The starting design is an antibody Fv modelled against a DUF2489 domain-containing protein from Burkholderiales. It lies across a largely helical face, with VL on a hydrophobic stretch and VH reaching an acidic helix end and the loop beyond. The structures and binding effects described here, however plausible, are only computed predictions.

Target: MKKHTTHWEYVRSVRQQVVSTAQAMLDGRLSFLIGSRQLAGLRHETDITDDDADFLIFVAIDSETDAFPLGSVREHWDQRALAKLEPKIKEAEFWASTVGADACRSLIARFAE

Starting Fv: VH: QVQLQQSRAELARPGASVKMSCKASGYSFASNAIQWVKQRPGQALEWIGYIDLDDGNTKNNQKFKDKATLTADKSSSTAYMQLSSLTSDDSAVYYCARGRYMFLYWGQGTTLTVSS VL: DIVLTQSPAILSVTPGDSVSLSCRASQSIHQFLHWYQQRSHESPRLLITYATTLQSGIPSRFSGNGSGTDFTLNINSVETEDFGMYFCQQGSENSSTFGGGTKLEIK

Computed backbone of the complex, before any changes:
Amino acid sequence: MKKHTTHWEYVRSVRQQVVSTAQAMLDGRLSFLIGSRQLAGLRHETDITDDDADFLIFVAIDSETDAFPLGSVREHWDQRALAKLEPKIKEAEFWASTVGADACRSLIARFAE
Amino acid sequence: QVQLQQSRAELARPGASVKMSCKASGYSFASNAIQWVKQRPGQALEWIGYIDLDDGNTKNNQKFKDKATLTADKSSSTAYMQLSSLTSDDSAVYYCARGRYMFLYWGQGTTLTVSS
Amino acid sequence: DIVLTQSPAILSVTPGDSVSLSCRASQSIHQFLHWYQQRSHESPRLLITYATTLQSGIPSRFSGNGSGTDFTLNINSVETEDFGMYFCQQGSENSSTFGGGTKLEIK
Repeated sequence: MKKHTTHWEYVRSVRQQVVSTAQAMLDGRLSFLIGSRQLAGLRHETDITDDDADFLIFVAIDSETDAFPLGSVREHWDQRALAKLEPKIKEAEFWASTVGADACRSLIARFAE
Repeated sequence: QVQLQQSRAELARPGASVKMSCKASGYSFASNAIQWVKQRPGQALEWIGYIDLDDGNTKNNQKFKDKATLTADKSSSTAYMQLSSLTSDDSAVYYCARGRYMFLYWGQGTTLTVSS
Repeated sequence: DIVLTQSPAILSVTPGDSVSLSCRASQSIHQFLHWYQQRSHESPRLLITYATTLQSGIPSRFSGNGSGTDFTLNINSVETEDFGMYFCQQGSENSSTFGGGTKLEIK
């Protein structure tokens, strides 16, 4: 009983994190590459099946783009090399946003209060 | 910009083995997984398996488990496929492609002819 | 294993016609379907990823739709360079599957 209530409160908080992450991705406040990795990492914590179609899209985006340095890892790369990669990073961001936008909207609708 | 350069055409006899290569070059957002695909003349594409150039992990189509061996040399960004115990059914064009789930870049193909 | 069934096997058209090619999966593959073009004596070329996303450099006359088990590749106003084979493909962590192909040929 108390553990079940605590579990549901945790699930609700993770679902809220999914919603805020997905919204930030759609708003352009969060990279689709970074956001997809975050969403893929959260999928097991939302009390949903492992084969959920929306989360699997972000797993796929993360797996397809795992050669890119993201977040703090970029600090370890030569900044001149990163600048030369910028057109390809931009291409990957556009591709990811096109593939993942509908799944973002779906997760927001499904987990909204 | 991204290129997958495959080795030259092979001519072999039944029972022999051949080893073909796929050298990856150029930058891409695509994962460093190298996929191998068979195509017999006038037929569909058939997935053989993949190897990840970064960690060496492989997956094989069960149909090709005892036929194809996938290896890689990370330092040269080269994937290899060895086909063993050749028969006429192994005569085909073999492609390599780059990507994890989608095959974004393709090599030019290596033609294998097995004849007695 | 997942089976992808493409139809028709052969589609004969005149340049300028609009066509639809079908790919049906034996079980749900969600949006995890990709389309390739293969011109005669060439390597396959990725056209569309994840059912609907047109790849960079691919003409806008190509489009894809569908999810789950039924998928369609559309070509509006076929041009002479579009003749050749078209394959659908699904990929997962453990396996990949191609459809049998549709040959688009000049009538």

Numbering runs sequentially along each chain rather than by an antibody scheme. Binder residues are marked VH or VL, and unmarked residues are the target's.

In CDR-H3, VH Arg100, VH Tyr101 and VH Met102 all make backbone hydrogen bonds to Glu64. In CDR-H1, VH Tyr27 and VH Phe29 lean on Phe68. VL Phe32 covers Leu56 and Ile57, while VL Tyr50 rests against Ala60, Trp95 and Val99 and hydrogen-bonds to Glu64. This design is the first running best.

Mutating VH methionine 102 to glutamate is predicted to be severely damaging. The methionine lies against Glu64 and Trp95, whereas the mutant has no reliable pose. A carboxylate here probably both repels Glu64 and makes a poor partner for the indole ring.

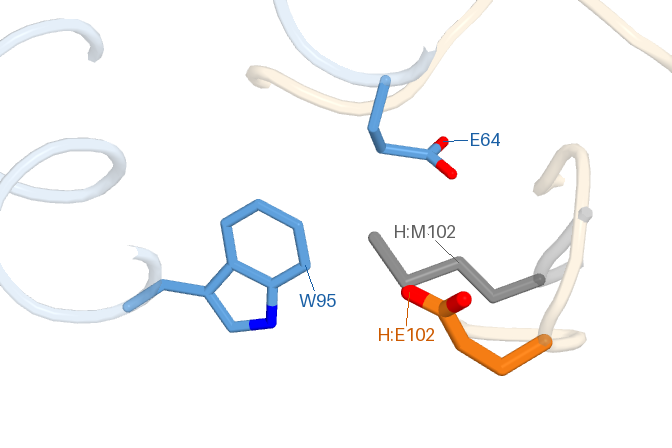
VH methionine 102 to glutamate beside Glu64 and Trp95, with the old side chain gray, the new one orange and target residues blue. Each close-up shows one of several predicted models, with close polar atoms joined by dashes; the description keeps to bonds found in a majority of the models.

Combining VH glycine 99 to aspartate with VL threonine 49 to serine is predicted to weaken binding greatly. VH Gly99 just grazes Glu64, and the framework residue VL Thr49 hydrogen-bonds to Trp95. The mutant cannot be placed with confidence. Serine keeps a hydroxyl, so the new acid near Glu64 is the likelier problem, though neither mutation is tested alone.

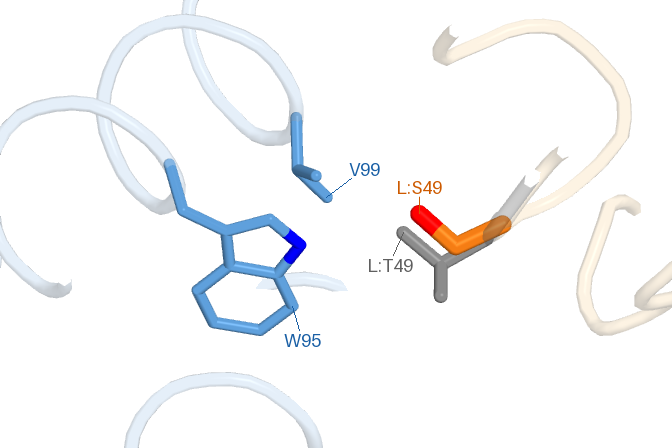
VL threonine 49 to serine, with Trp95 and Val99.

VH tyrosine 27 to arginine plus VH tyrosine 101 to tryptophan is predicted to boost binding. VH Arg27 gives up the tyrosine's packing on Phe68 and Lys88 and only brushes Leu85. VH Trp101 keeps the backbone bond to Glu64 and the Ala60 contact, and extends to Leu56, a surface that should suit a larger ring. VH Ala30 also gains backbone hydrogen bonds with Asp66 and Ala67 and meets Phe68. The credit cannot be divided, and both mutations enter the running best.

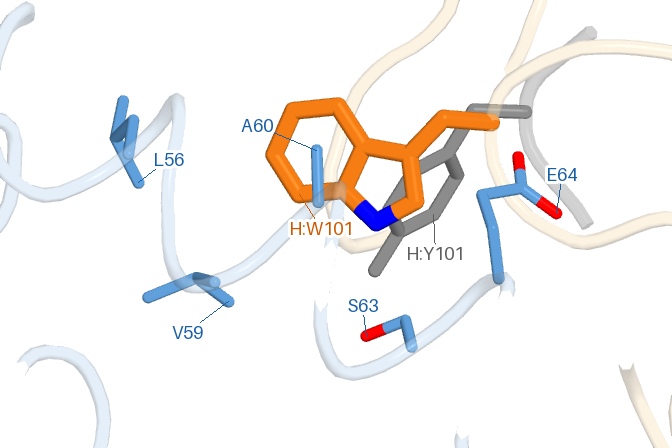
VH tyrosine 101 to tryptophan, with Leu56, Val59, Ala60, Ser63 and Glu64.

The mutant with VH alanine 30 to serine and VL threonine 49 to isoleucine scores far below the running best. VH Ser30 loses the alanine's backbone pairing and its Phe68 contact. VL Ile49 still touches Trp95 but has no hydroxyl to bond with it, and VH Met102 lets go of Glu64. Lost hydrogen bonds at several sites may add up.

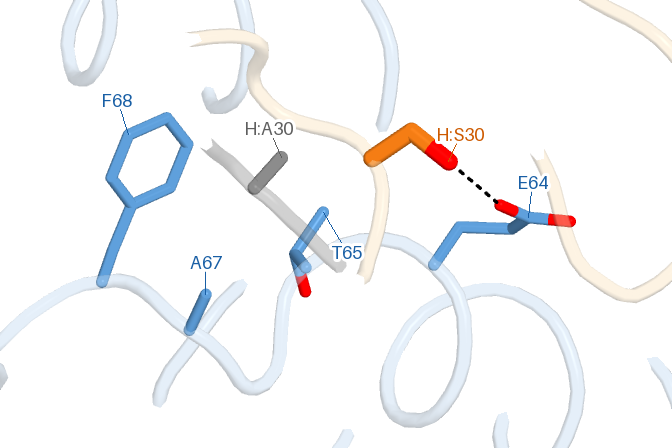
VH alanine 30 to serine, with Glu64, Thr65, Ala67 and Phe68.

VH phenylalanine 29 to leucine with VL tyrosine 50 to arginine gives a much poorer predicted binder. No dependable pose emerges. VH Phe29 makes only glancing contacts by now, but VL Tyr50 sits among Ala60, Trp95 and Val99. Burying a charge in that nonpolar patch is a plausible cause, although the leucine may contribute.

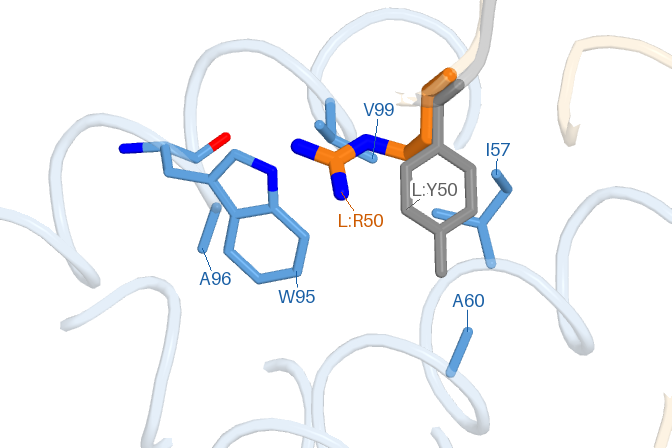
VL tyrosine 50 to arginine, laid onto the earlier design's pose, with Ile57, Ala60, Trp95, Ala96 and Val99.

Changing VH serine 31 to tryptophan and VL serine 56 to proline is predicted to diminish binding. VH Trp31 keeps the contact with Glu64 and adds a backbone bond to it, along with packing on Trp95. However, VL Pro56 cannot make the serine's hydrogen bond to Glu91, and VH Ala30 loses its backbone bonds. The extra aromatic surface apparently does not make up for the other changes.

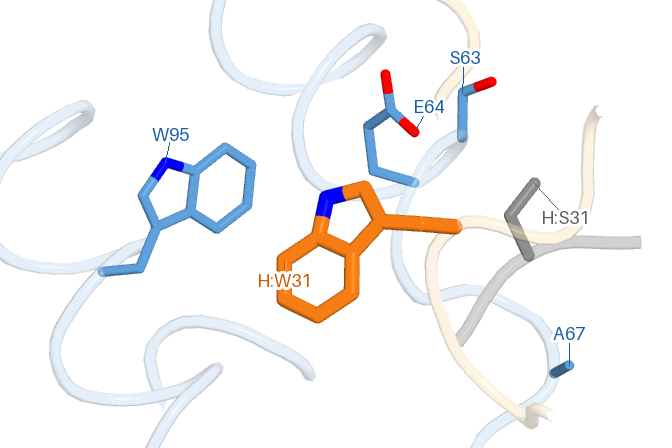
VH serine 31 to tryptophan, with Ser63, Glu64, Ala67 and Trp95.

VH serine 28 to asparagine is predicted to be tolerated, with essentially no change. Both small polar residues skim Leu85 and Lys88, as expected at the rim of an interface. VH Asn32 picks up a contact with Ala67, but the mutation is not kept.

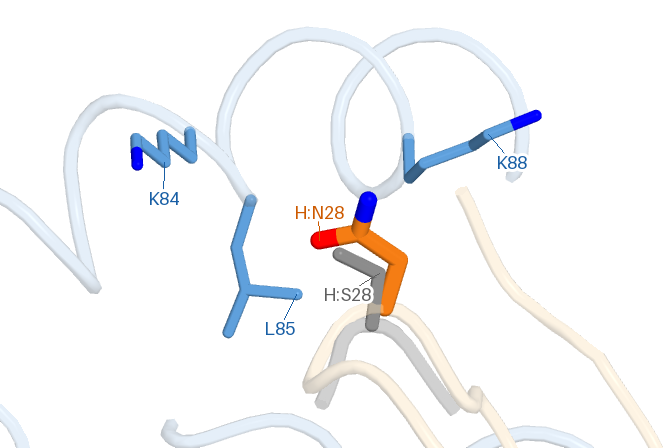
VH serine 28 to asparagine, with Lys84, Leu85 and Lys88.

VL glutamine 55 to leucine scores about level with the running best. The glutamine hardly reaches Trp95, and the leucine makes no lasting contact, so it is not carried forward. VH Ala30 loses its backbone bonds here too, while VH Phe29 returns to Phe68 and Ala92. CDR-H1 seems to have two workable arrangements, so that switch alone need not explain a loss.

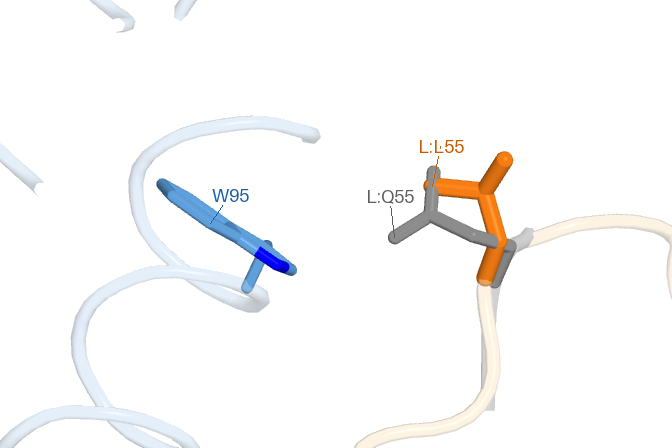
VL glutamine 55 to leucine, with Trp95.

Together, VH asparagine 32 to threonine and VH glycine 99 to glutamate are predicted to weaken binding sharply. The original residues lightly touch Ala67 and Glu64, respectively, and the mutant has no trustworthy pose. This is again an acid at VH 99, consistent with repulsion or crowding near Glu64, but the threonine's share is unknown.

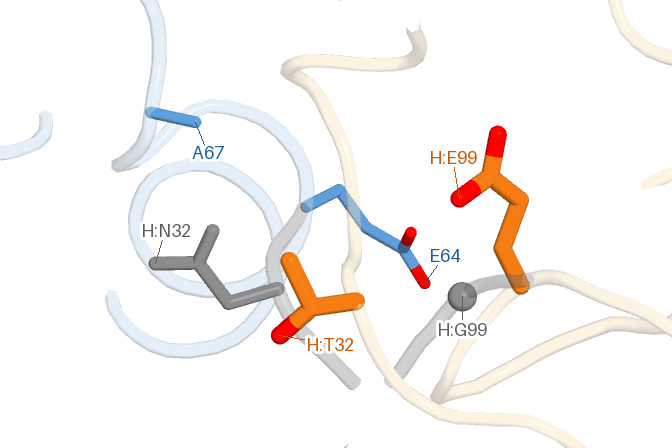
VH asparagine 32 to threonine and VH glycine 99 to glutamate, with Glu64 and Ala67.

Pairing VL glutamine 31 to leucine with VL threonine 49 to alanine is predicted to be damaging. VL Leu31 lies on Ile57 just as the glutamine does, gaining no new partner. VL Ala49 loses the hydrogen bond to Trp95 and all steady contact, which is the more obvious cost.

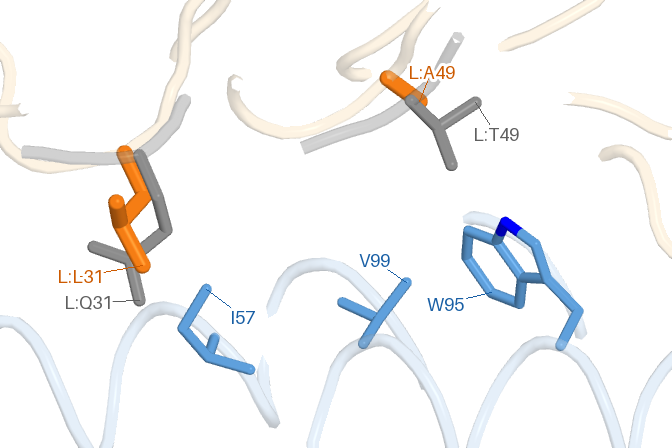
VL glutamine 31 to leucine and VL threonine 49 to alanine, with Ile57, Trp95 and Val99.

VL phenylalanine 32 to isoleucine is predicted to diminish binding substantially. The ring spans Leu56 and Ile57, while the shorter, branched isoleucine reaches only Leu56. CDR-H1 also shifts. Since this is a single mutation, it suggests that hydrophobicity is not enough here and that the ring's breadth matters.

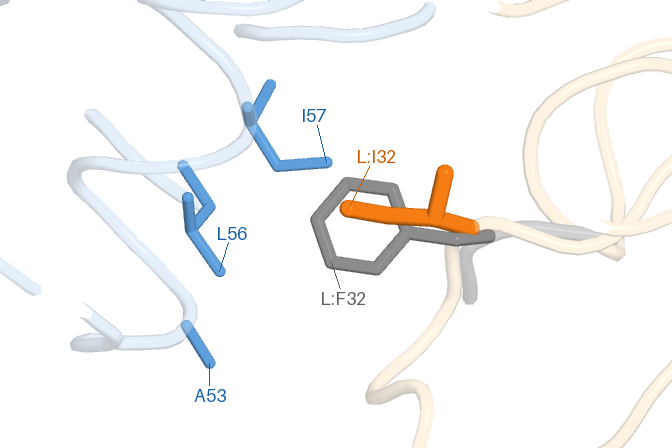
VL phenylalanine 32 to isoleucine, with Ala53, Leu56 and Ile57.

VH aspartate 55 to serine with VL tyrosine 50 to phenylalanine makes a better predicted binder. VL Phe50 keeps Ala60, Trp95 and Val99 and adds Ile57, while VH Trp101 gains Val59. A ring without a hydroxyl plausibly settles better into this nonpolar patch. Neither residue at VH 55 holds a contact, although removing an acid could help against an acidic surface. Both mutations join the running best.

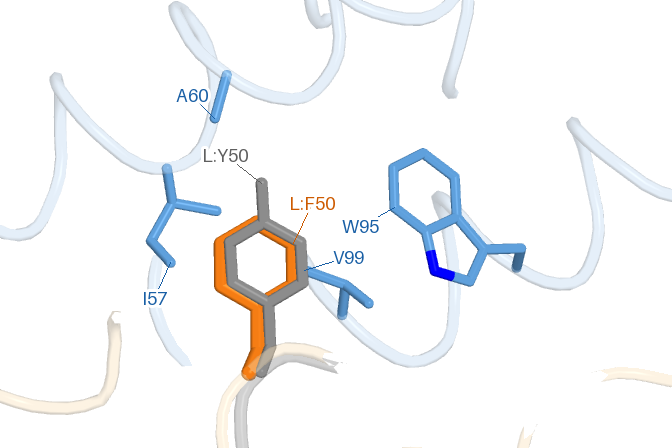
VL tyrosine 50 to phenylalanine, with Ile57, Ala60, Trp95 and Val99.

Reverting VH arginine 27 to tyrosine while changing VH tryptophan 101 to histidine is predicted to be highly damaging. VH Tyr27 packs against Leu85, which the arginine only brushes. VH His101 keeps Ala60 and the backbone bond to Glu64 but loses Leu56 and Val59. The bond from VH Met102 to Glu64 also disappears, as does a salt bridge between VL Glu93 and Arg43. The smaller, more polar ring probably leaves the helix poorly covered, though its effect is not isolated.

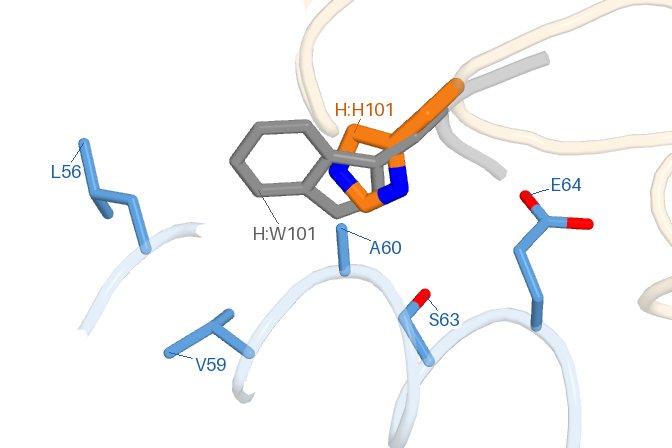
VH tryptophan 101 to histidine, with Leu56, Val59, Ala60, Ser63 and Glu64.

VH serine 31 to asparagine plus VH glycine 99 to alanine scores below the running best. VH Asn31 trades packing on Glu64 for a faint contact with Asp66. VH Ala99 grazes Glu64 as the glycine does, but VH Met102 loses its backbone bond there. Even a methyl group may disturb CDR-H3, and every replacement of this glycine has fared worse, though always alongside another mutation.

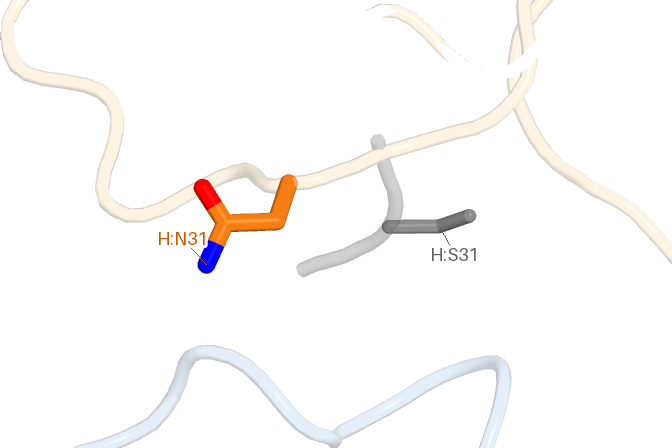
VH serine 31 to asparagine, with the old binder laid onto the new pose and no target residue close enough to draw.

With VH alanine 30 to isoleucine and VL phenylalanine 32 to lysine, predicted binding weakens drastically. The model finds no convincing pose. Isoleucine may crowd the spot where the alanine pairs with Asp66 and Ala67, and lysine puts a charge where the ring covers Leu56 and Ile57. Given the result for VL Ile32, losing the ring could be enough.

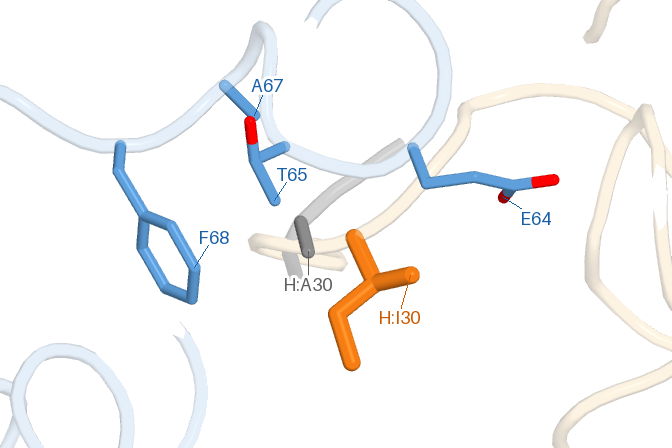
VH alanine 30 to isoleucine, with Glu64, Thr65, Ala67 and Phe68.

VL glutamine 31 to asparagine is predicted to be advantageous. The shorter side chain draws back from Ile57, so the local contacts do not explain the gain. Across the interface, VH Asn32 now hydrogen-bonds to Asp66 and packs against it and Ala67, perhaps through a small shift of the whole Fv. The mutation is kept.

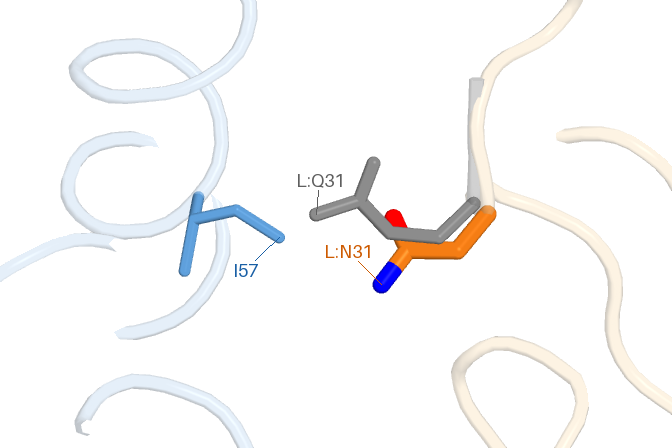
VL glutamine 31 to asparagine, with Ile57.

That mutant is the best overall, a far better predicted binder than the start, with a confidently modelled interface. It carries VH Arg27, VH Ser55, VH Trp101, VL Asn31 and VL Phe50.

Final Fv: VH: QVQLQQSRAELARPGASVKMSCKASGRSFASNAIQWVKQRPGQALEWIGYIDLDSGNTKNNQKFKDKATLTADKSSSTAYMQLSSLTSDDSAVYYCARGRWMFLYWGQGTTLTVSS VL: DIVLTQSPAILSVTPGDSVSLSCRASQSIHNFLHWYQQRSHESPRLLITFATTLQSGIPSRFSGNGSGTDFTLNINSVETEDFGMYFCQQGSENSSTFGGGTKLEIK

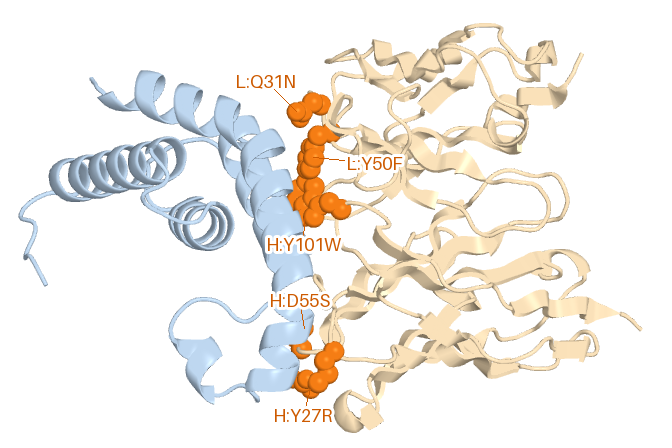
The whole final complex, with the target pale blue, the binder pale orange and side chains that differ from the start as orange spheres.

For this target, the predictions favor aromatic rings over the hydrophobic helical face: tryptophan at VH 101 on Leu56, Val59 and Ala60, phenylalanine at VL 32 on Leu56 and Ile57, and phenylalanine at VL 50 among Ile57, Ala60, Trp95 and Val99. Trp95 is also well served by methionine at VH 102 and threonine at VL 49.

Around Glu64, Asp66 and Ala67, they favor close backbone hydrogen bonding from CDR-H3 and CDR-H1, with glycine at VH 99, alanine at VH 30, serine at VH 31 and asparagine at VH 32. These preferences rest largely on double mutants, so they are less certain. At the edges, VL Ser56 and VL Glu93 supply polar links to Glu91 and Arg43, VL 31 does better with asparagine than glutamine, and VH 28 and VL 55 show some freedom. The changes to avoid are acids near Glu64, charges on the hydrophobic patch, smaller replacements for the rings at VH 101 and VL 32, and added bulk where the backbones meet.